# Side-chain swaps in a minibinder against a fungal tyrosine recombinase domain

An arginine on one of the target's helices marked the binding site, alongside further arginines and a loop bearing adjacent prolines. The target was a Tyr recombinase domain-containing protein from Gymnopus androsaceus JB14, possibly a single domain of it, and the binder was a 90-residue helical miniprotein.

Target sequence: MDAAVSEKTNRRKLLYTAEFLDWAGEQGLHEEDVLPPSEATLCNYAALFAGKLAGGTTRAKLSAVKSWVQRRGLVWNGRDSLRNVLSGVERRAPSSSFREQRPPVKKEHLSILFDELDLSDACGLDRALAAASAGCFYSQLRGGEIFPPSADPNDYDSSSFPTVKDLRPPNKNGDRKLKLPKTKVSQSRGEEVIYSPQPGRTSPTRAWREHIRVNRLGPDDPLMAYREDNGELKVLTKPTFLKRCNAVWSKHNIPRMTGHCFRIGGTTHYLVIGIPPDVVKALGRWKSDAFLRYWRDLESLASIHLHLTFRLPNAHTARTLHTSSRPILPSFYHSVFHFTAKSDWPAQL

Starting binder sequence: MREEFDAIEKLALEAKASGEFLKKFNTLLEMIDWAAVQGDREAEEFLERFARRMIRELKNFKRTGDREAFDRRVDRYFEYVIRRFPEFLE

The two are predicted to dock like this:
């Protein structure tokens, strides 16, 4: 009885600490900014919850962060200013206005899509949708990077969205690069993302290949084009994509997802399967460590490994943590691009 | 032809071929489909011939059990394809 209560309390403290680190990353804070956090940082975090949470919840979140900082032997900088902010936050507890939840898309959610969609050669739309779902997930795409704003290819600037030839030829490992024309972030040139073959039928390289084949797309066609029954090309838009995905998922009691949930999902997936955070950062084109906040869906020892990850002086190297006993992890970057070489080849099918 | 290619994972599992064979074979299928998208029928037909050679080597391996010869021939065929098409050297 007491052990179960203690275990539940410890889990909550770990989740609250993970939430703080998630927020800190979103703010662009680096490791030195949270070990230990300044009073200003703590006040900014606490103020986030003004008007949003029940009375004592914000104080409980800060108490968990305090325990985490002190357990590491660091000074707690939360003093009079933090106390005043916490009191003010508690006085303004809601009738709350909620921010939309951004849960990660999981690999299981992709599998449900691939089960429910018509992936015969008869439905070009569902082929495009399956490919887009795997594509957004496995390369951590932002929601606007592949979806044009109109289903009619004549109603938007076609140079701003990928064509089939932007999906570059396979290399000797079966990897494909996708060139993204100018993104919201890049003003002068596009960015690139990489797809490696993945286990199972949700592999993005196979999903892109089957979409292009079934829809009979040529190199200059929009990547998200599909053919209707009359042979006419239309383009899959983000609203149509999300509407179809969420219709499938609602039948399976899965919460409504947004386009950003695919980017979060891919990031979370790679972290869960043990890809080093600096590799995940590079693959997802993250400019800061803000993406680490998405690790909060990892319920086990994720917070402990997050400590260790933050201690790496050059998080961008493949160097392993305390790991003379883990020699296979130096091939970790290699396994991102070759993880699926062993079995479950989608092309077998 | 696609039907034959689709059956290869089952055959490779039955023959106890390595995951490396399947990786190379499926990469070759990606290359075939890429050539088809380009409209490069000559490249497509060339690559299909090598896919059939790899299938033949798998069937021979199932019959003989000679893994070293199988792996060596598969590697040689795959390297020849890669060298022929510089775009796959990325």

All structures and binding changes described here came from computation, and none was observed in an experiment.

The arginine, target Arg209, initially formed salt bridges with Glu30 and Asp33 on binder helix 2. Binder Trp34 and Phe88 rested against target Pro169 and Pro170. Each design introduced swaps into the parent sequence, meaning the best binder up to that point, and was compared with it.

## p.Leu22Trp and p.Asn26Phe

With p.Leu22Trp and p.Asn26Phe, predicted binding was sharply reduced. Neither helix 2 residue had made steady contact with the target, and the variant had no reliable binding pose. Lost contacts therefore could not explain the result, although the aromatic rings may have been too bulky. The parent sequence was retained.

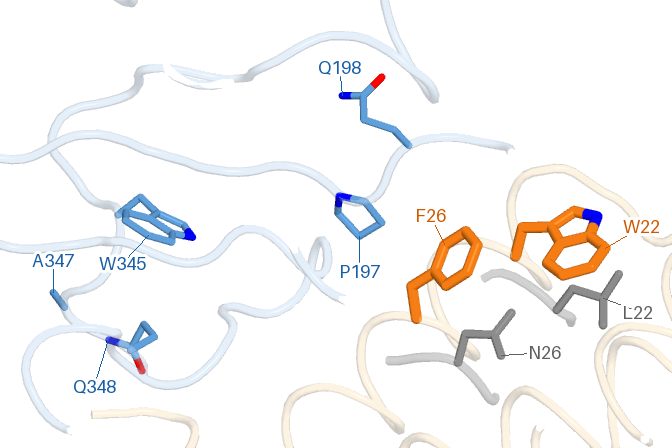
Swaps p.Asn26Phe and p.Leu22Trp with target Pro197, Gln198 and Trp345; in the close-ups, old side chains are gray, new ones orange and target residues blue. The close-ups each come from a single predicted structure, whose polar contacts are dashed; only those that persist from model to model count as bonds in the text.

## p.Leu29Ile and p.Glu30Arg

The pair p.Leu29Ile and p.Glu30Arg was computed to be strongly unfavorable and was discarded. On helix 2, Leu29 had only grazed target Arg209, whereas Glu30 had formed salt bridges with target Arg176 and Arg209. The variant could not be placed with confidence. A positive charge facing those arginines plausibly caused repulsion, though neither swap was tested alone.

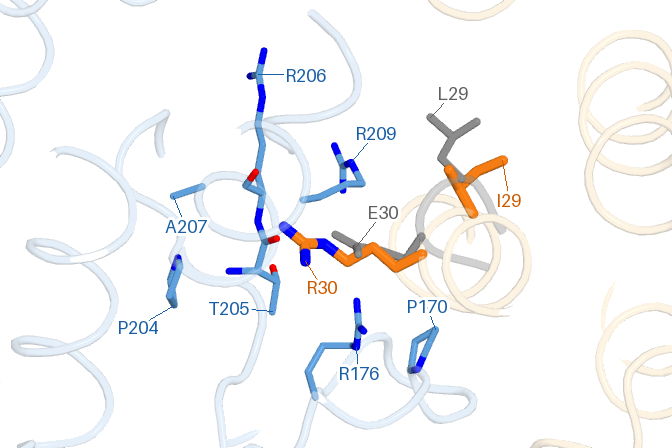
Swaps p.Glu30Arg and p.Leu29Ile with target Pro170, Arg176 and Arg209.

## p.Ala7Glu, p.Lys23Arg and p.Phe88Trp

Together, p.Ala7Glu, p.Lys23Arg and p.Phe88Trp were predicted to boost binding greatly, and the design became the parent sequence. Position 7, on helix 1, made no steady contact before or after. On helix 2, Arg23 hydrogen-bonded to the backbone of target Lys172, where Lys23 had bonded to target Asn173. The loop residue Trp88 only brushed the target prolines against which Phe88 had packed.

The pose shifted. Binder Arg2 gained a salt bridge to target Asp121, while binder Leu29 and Val37 settled against target Arg209 and Ile212, respectively. Binder Asp33 lost its bridge to target Arg209 but also escaped the like charge of target Glu210. The benefit may have come from this repositioning and could not be assigned to one swap.

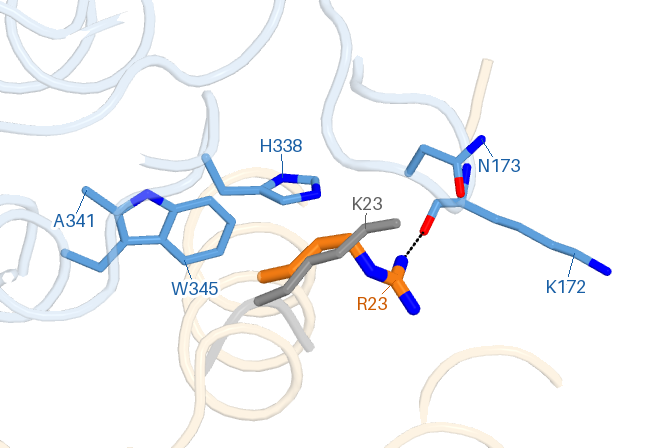
Swap p.Lys23Arg with target Lys172 and Asn173.

## p.Arg2Ile, p.Phe78Val and p.Leu89Tyr

Combining p.Arg2Ile, p.Phe78Val and p.Leu89Tyr reduced predicted binding severely, so none was kept. Arg2, on helix 1, had paired with target Asp121 despite lying near target Arg127 and Arg213. Phe78, on helix 4, had lightly touched target Lys172, and the loop residue Leu89 had rested on target Asn171. No dependable pose emerged. Isoleucine could not preserve the salt bridge, but the other swaps may also have contributed.

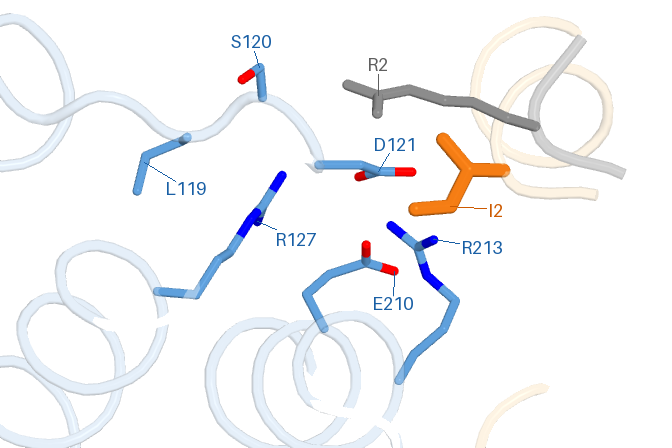
Swap p.Arg2Ile with target Asp121, Arg127 and Arg213.

## p.Asn26Tyr and p.Glu30Trp

Swaps p.Asn26Tyr and p.Glu30Trp were predicted to diminish binding greatly and were dropped. Asn26 had skimmed target Arg209 and Gln348, while Glu30 had bridged to target Arg176 and Arg209. The variant's placement was uncertain. Losing the carboxylate and adding large rings on neighboring helical turns probably suited this charged patch poorly.

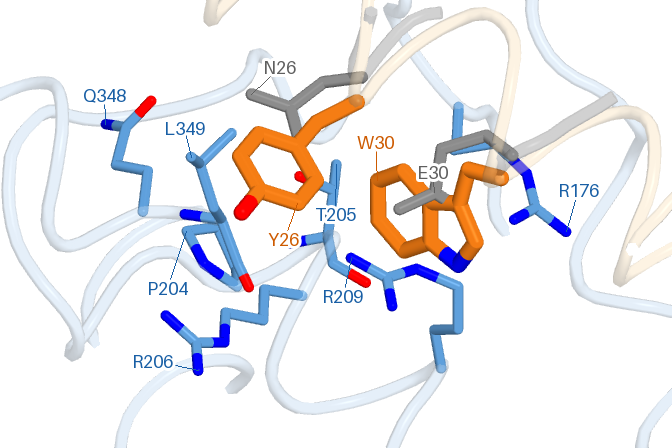
Swaps p.Glu30Trp and p.Asn26Tyr with target Arg176, Arg206 and Arg209.

## p.Glu20Asp and p.Glu30Asp

With p.Glu20Asp and p.Glu30Asp on helix 2, predicted binding was improved, and both were carried forward. Asp20 made glancing contact with target Lys342 and Ser343, where Glu20 had no steady partner. Asp30 kept the salt bridge to target Arg209 and the packing on target Pro170, but not the bridge to target Arg176.

As the pose shifted, binder Asn26 gained a backbone hydrogen bond with target Arg209, while binder Arg2 lost its bridge to target Asp121. The shorter acid may have let the helix seat differently, although the swaps were not separated.

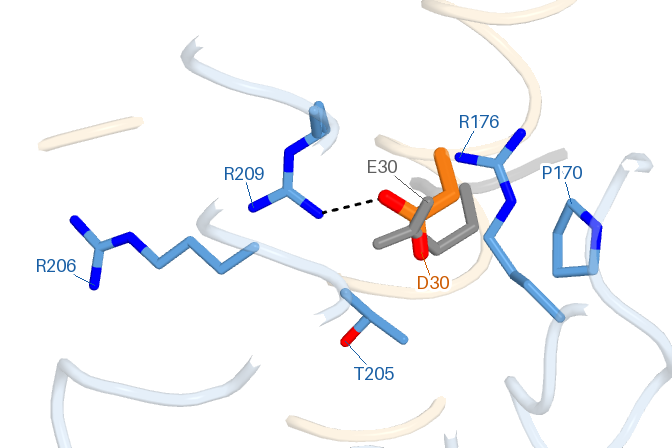
Swap p.Glu30Asp with target Pro170, Arg176 and Arg209.

## p.Glu9Trp and p.Asp30Leu

The combination of p.Glu9Trp and p.Asp30Leu was computed to be highly unfavorable and was not adopted. Glu9, on helix 1, had formed a salt bridge with target Arg206, as Asp30 had with target Arg209. No convincing pose was found with the uncharged replacements, suggesting that at least one of these acids helped anchor the binder.

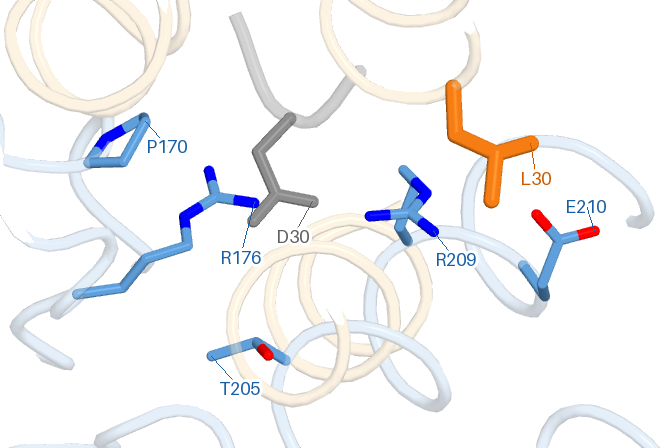
Swap p.Asp30Leu with target Pro170, Arg176 and Arg209.

## p.Phe5Tyr and p.Lys16Gly

Swaps p.Phe5Tyr and p.Lys16Gly were predicted to boost binding, giving a new parent sequence. Neither position 5, on helix 1, nor position 16, in the following loop, touched the target steadily before or after, so any effect was presumably indirect. Elsewhere, binder Arg2 and Asp30 formed salt bridges to target Asp121 and Arg176, respectively, and binder Val37 packed against target Ile212. The backbone hydrogen bond between binder Asn26 and target Arg209 was lost.

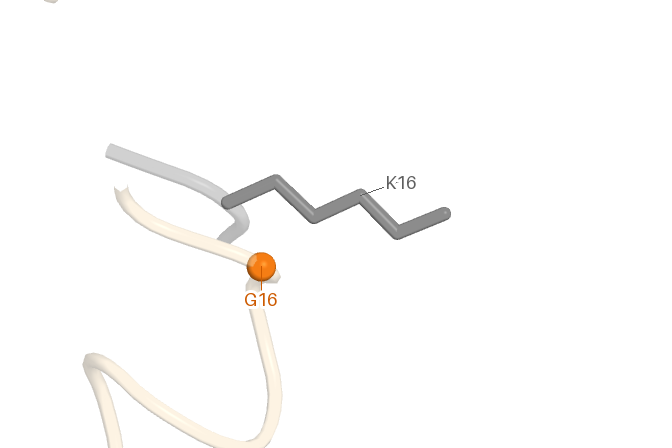
Swap p.Lys16Gly, with no target residue close enough to be drawn.

## p.Leu13Arg, p.Arg23Ile and p.Asp33Leu

After p.Leu13Arg, p.Arg23Ile and p.Asp33Leu, predicted binding was essentially unchanged, and the parent sequence stood. Position 13, on helix 1, still lacked a steady contact. Ile23 gave up the hydrogen bond to the backbone of target Lys172 and merely grazed target Asn173. Leu33 lay against target Arg209, as Asp33 had. Binder Asp30 also lost its bridge to target Arg176, while binder Val37 gained packing on target Pro219. The lost polar contacts were apparently dispensable or compensated.

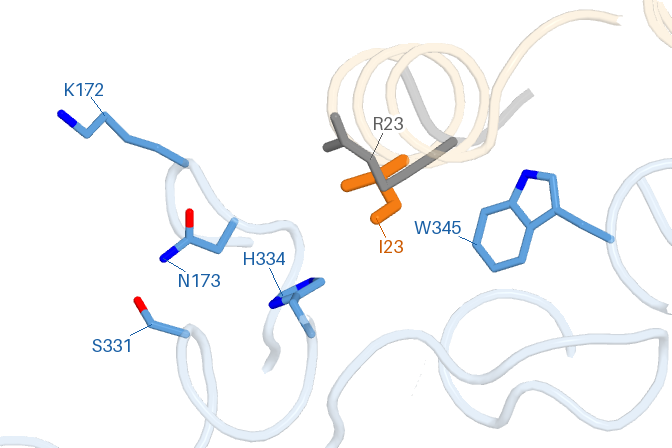
Swap p.Arg23Ile with target Lys172 and Asn173.

## p.Leu13Arg and p.Gly19Leu

Pairing p.Leu13Arg with p.Gly19Leu left predicted binding about the same, and neither was kept. Both new side chains, on helices 1 and 2, packed against target Trp345, whereas the originals had no steady contact. Arginine and leucine can each lie against an indole ring, but this packing outside the main site seemed to add little.

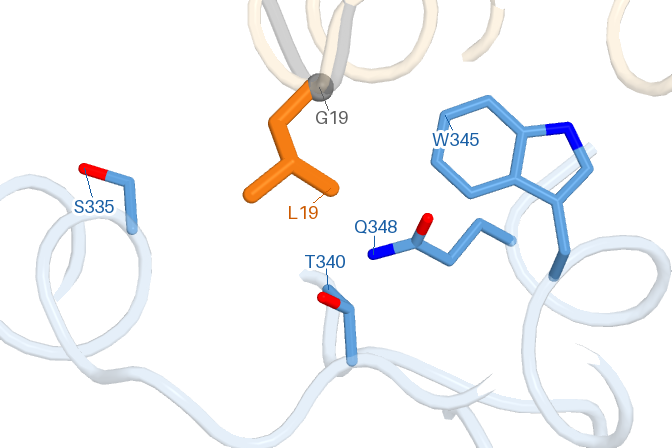
Swap p.Gly19Leu with target Thr340, Trp345 and Gln348.

## p.Glu9Leu, p.Leu29Phe and p.Glu90Met

Swaps p.Glu9Leu, p.Leu29Phe and p.Glu90Met were predicted to diminish binding sharply and were set aside. Glu9 had bridged to target Arg206, and Leu29 had packed on target Arg209. The terminal Glu90 had bridged to target Arg168 and made a backbone hydrogen bond with target Pro170.

The binder adopted a different pose, in which Leu9 brushed target Pro149 and Pro239, Phe29 had no steady partner, and Met90 grazed target Trp286, Arg293 and Tyr294. Removing the acids may have weakened its preference for the arginine-rich site.

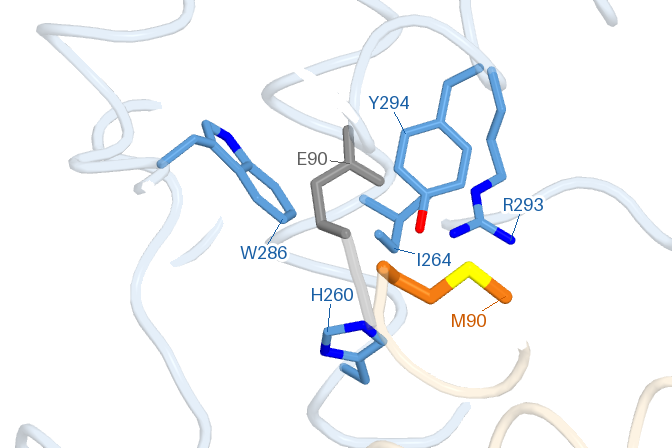
Swap p.Glu90Met with target Trp286, Arg293 and Tyr294.

## p.Leu29Lys and p.Val37Lys

With p.Leu29Lys and p.Val37Lys, predicted binding was greatly reduced, and the parent sequence remained. On helix 2, Leu29 had rested on target Arg209, and Val37 on target Ile212 and Gly218. The variant yielded no trustworthy pose. The lysines probably disrupted nonpolar packing while bringing positive charge to an already basic surface.

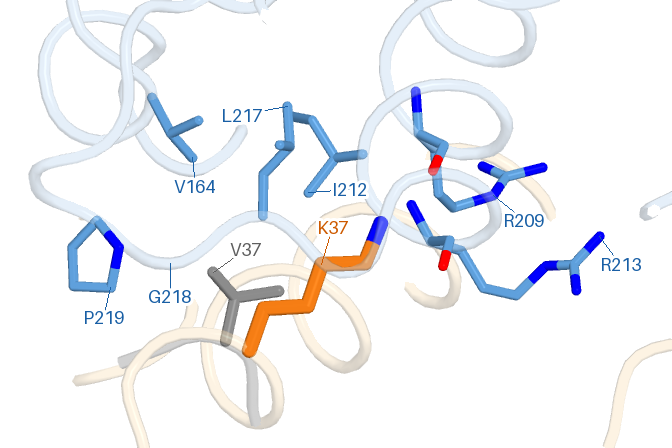
Swap p.Val37Lys with target Ile212, Arg213 and Gly218.

## p.Gly19Leu and p.Asn26Glu

The pair p.Gly19Leu and p.Asn26Glu was computed to be roughly neutral and was not carried forward. Leu19 lightly touched target Tyr333 and Val336, where glycine had no steady contact. Glu26 replaced a hydrogen bond to target Arg209 with salt bridges to target Arg206 and Arg209. The cost of stripping water from the charged groups may have offset their attraction.

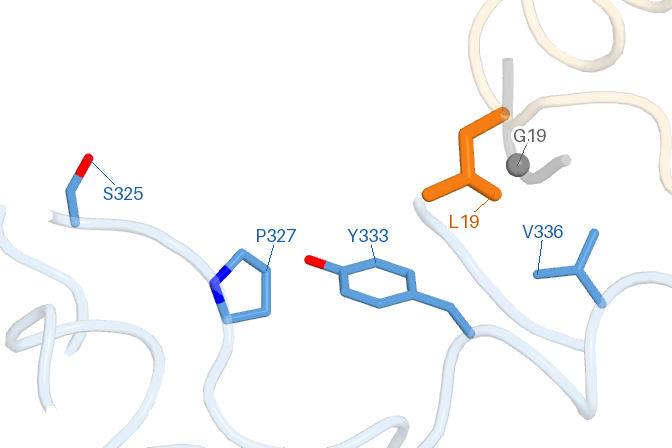
Swap p.Gly19Leu with target Tyr333 and Val336.

## p.Gly19Asn, p.Asn26Glu and p.Met31Asn

Together, p.Gly19Asn, p.Asn26Glu and p.Met31Asn were computed to be strongly unfavorable and were discarded. In the parent sequence, Gly19 had no steady partner, Asn26 hydrogen-bonded to target Arg209, and Met31, also on helix 2, packed on target Pro170. The variant had no well-defined pose. Because Glu26 had been tolerated in the preceding design, the new asparagines were likelier causes, and a polar amide at position 31 would plausibly suit the proline ring poorly.

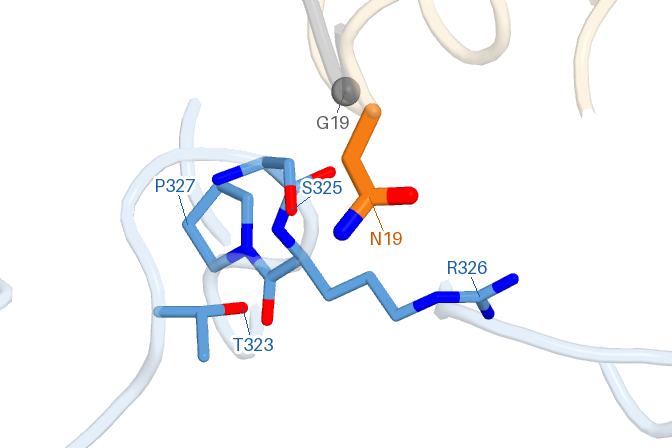
Swap p.Gly19Asn with target Ser325, Arg326 and Pro327.

## p.Glu9Gln, p.Leu13Trp and p.Leu29Asp

Swaps p.Glu9Gln, p.Leu13Trp and p.Leu29Asp reduced predicted binding by a wide margin and were not kept. The pose changed, and the contacts of Glu9 with target Arg206 and of Leu29 with target Arg209 were lost. Instead, Gln9 hydrogen-bonded to the backbone of target Pro149, Trp13 packed on target Asp155, and Asp29 bridged to target Lys238. These contacts evidently did not make up for the original arrangement.

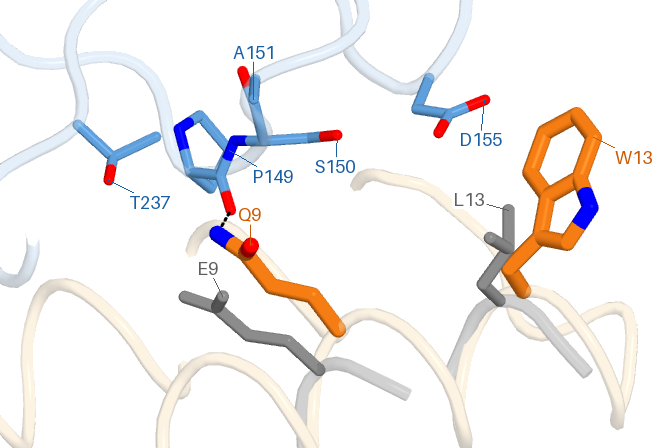
Swaps p.Glu9Gln and p.Leu13Trp with target Pro149 and Asp155.

## The resulting binder

The best design carried p.Phe5Tyr, p.Ala7Glu, p.Lys16Gly, p.Glu20Asp, p.Lys23Arg, p.Glu30Asp and p.Phe88Trp. Its predicted binding was greatly improved over the start, and its interface was modelled with confidence.

Final binder sequence: MREEYDEIEKLALEAGASGDFLRKFNTLLDMIDWAAVQGDREAEEFLERFARRMIRELKNFKRTGDREAFDRRVDRYFEYVIRRFPEWLE

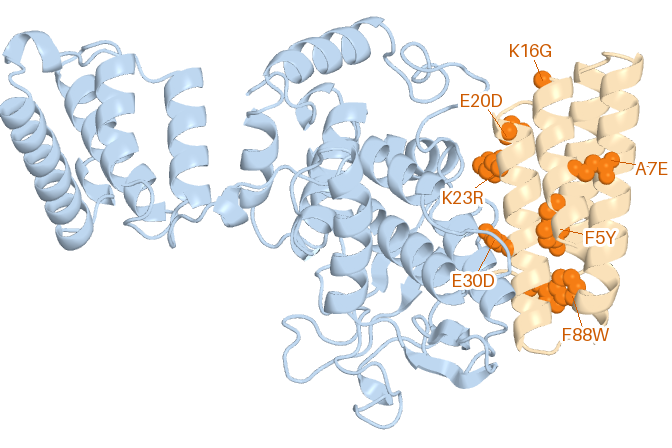
The whole final complex, with the target pale blue, the binder pale orange and side chains that differ from the start as orange spheres.

## What the predictions favored at this site

The predictions favored acids facing the target's arginines: binder Asp30 against Arg176 and Arg209, binder Glu9 against Arg206, and binder Glu90 against Arg168. Binder Arg2 supplied the opposite pairing, with target Asp121. Nonpolar side chains completed the interface, with binder Leu29 on target Arg209, binder Met31 and Trp34 on the target prolines, and binder Val37 on target Ile212.

Binder position 26 accepted asparagine or, in one combination, glutamate. Positions 13, 19, 23 and 33 tolerated some variation without a predicted gain.

The changes to avoid were removing the acid at binder position 9, 30 or 90, replacing Arg2 or Leu29, placing an aromatic ring at 26, and introducing asparagine at 31 or lysine at 37. Each accompanied a large predicted loss, but always alongside other swaps, so these preferences for individual positions remained inferences.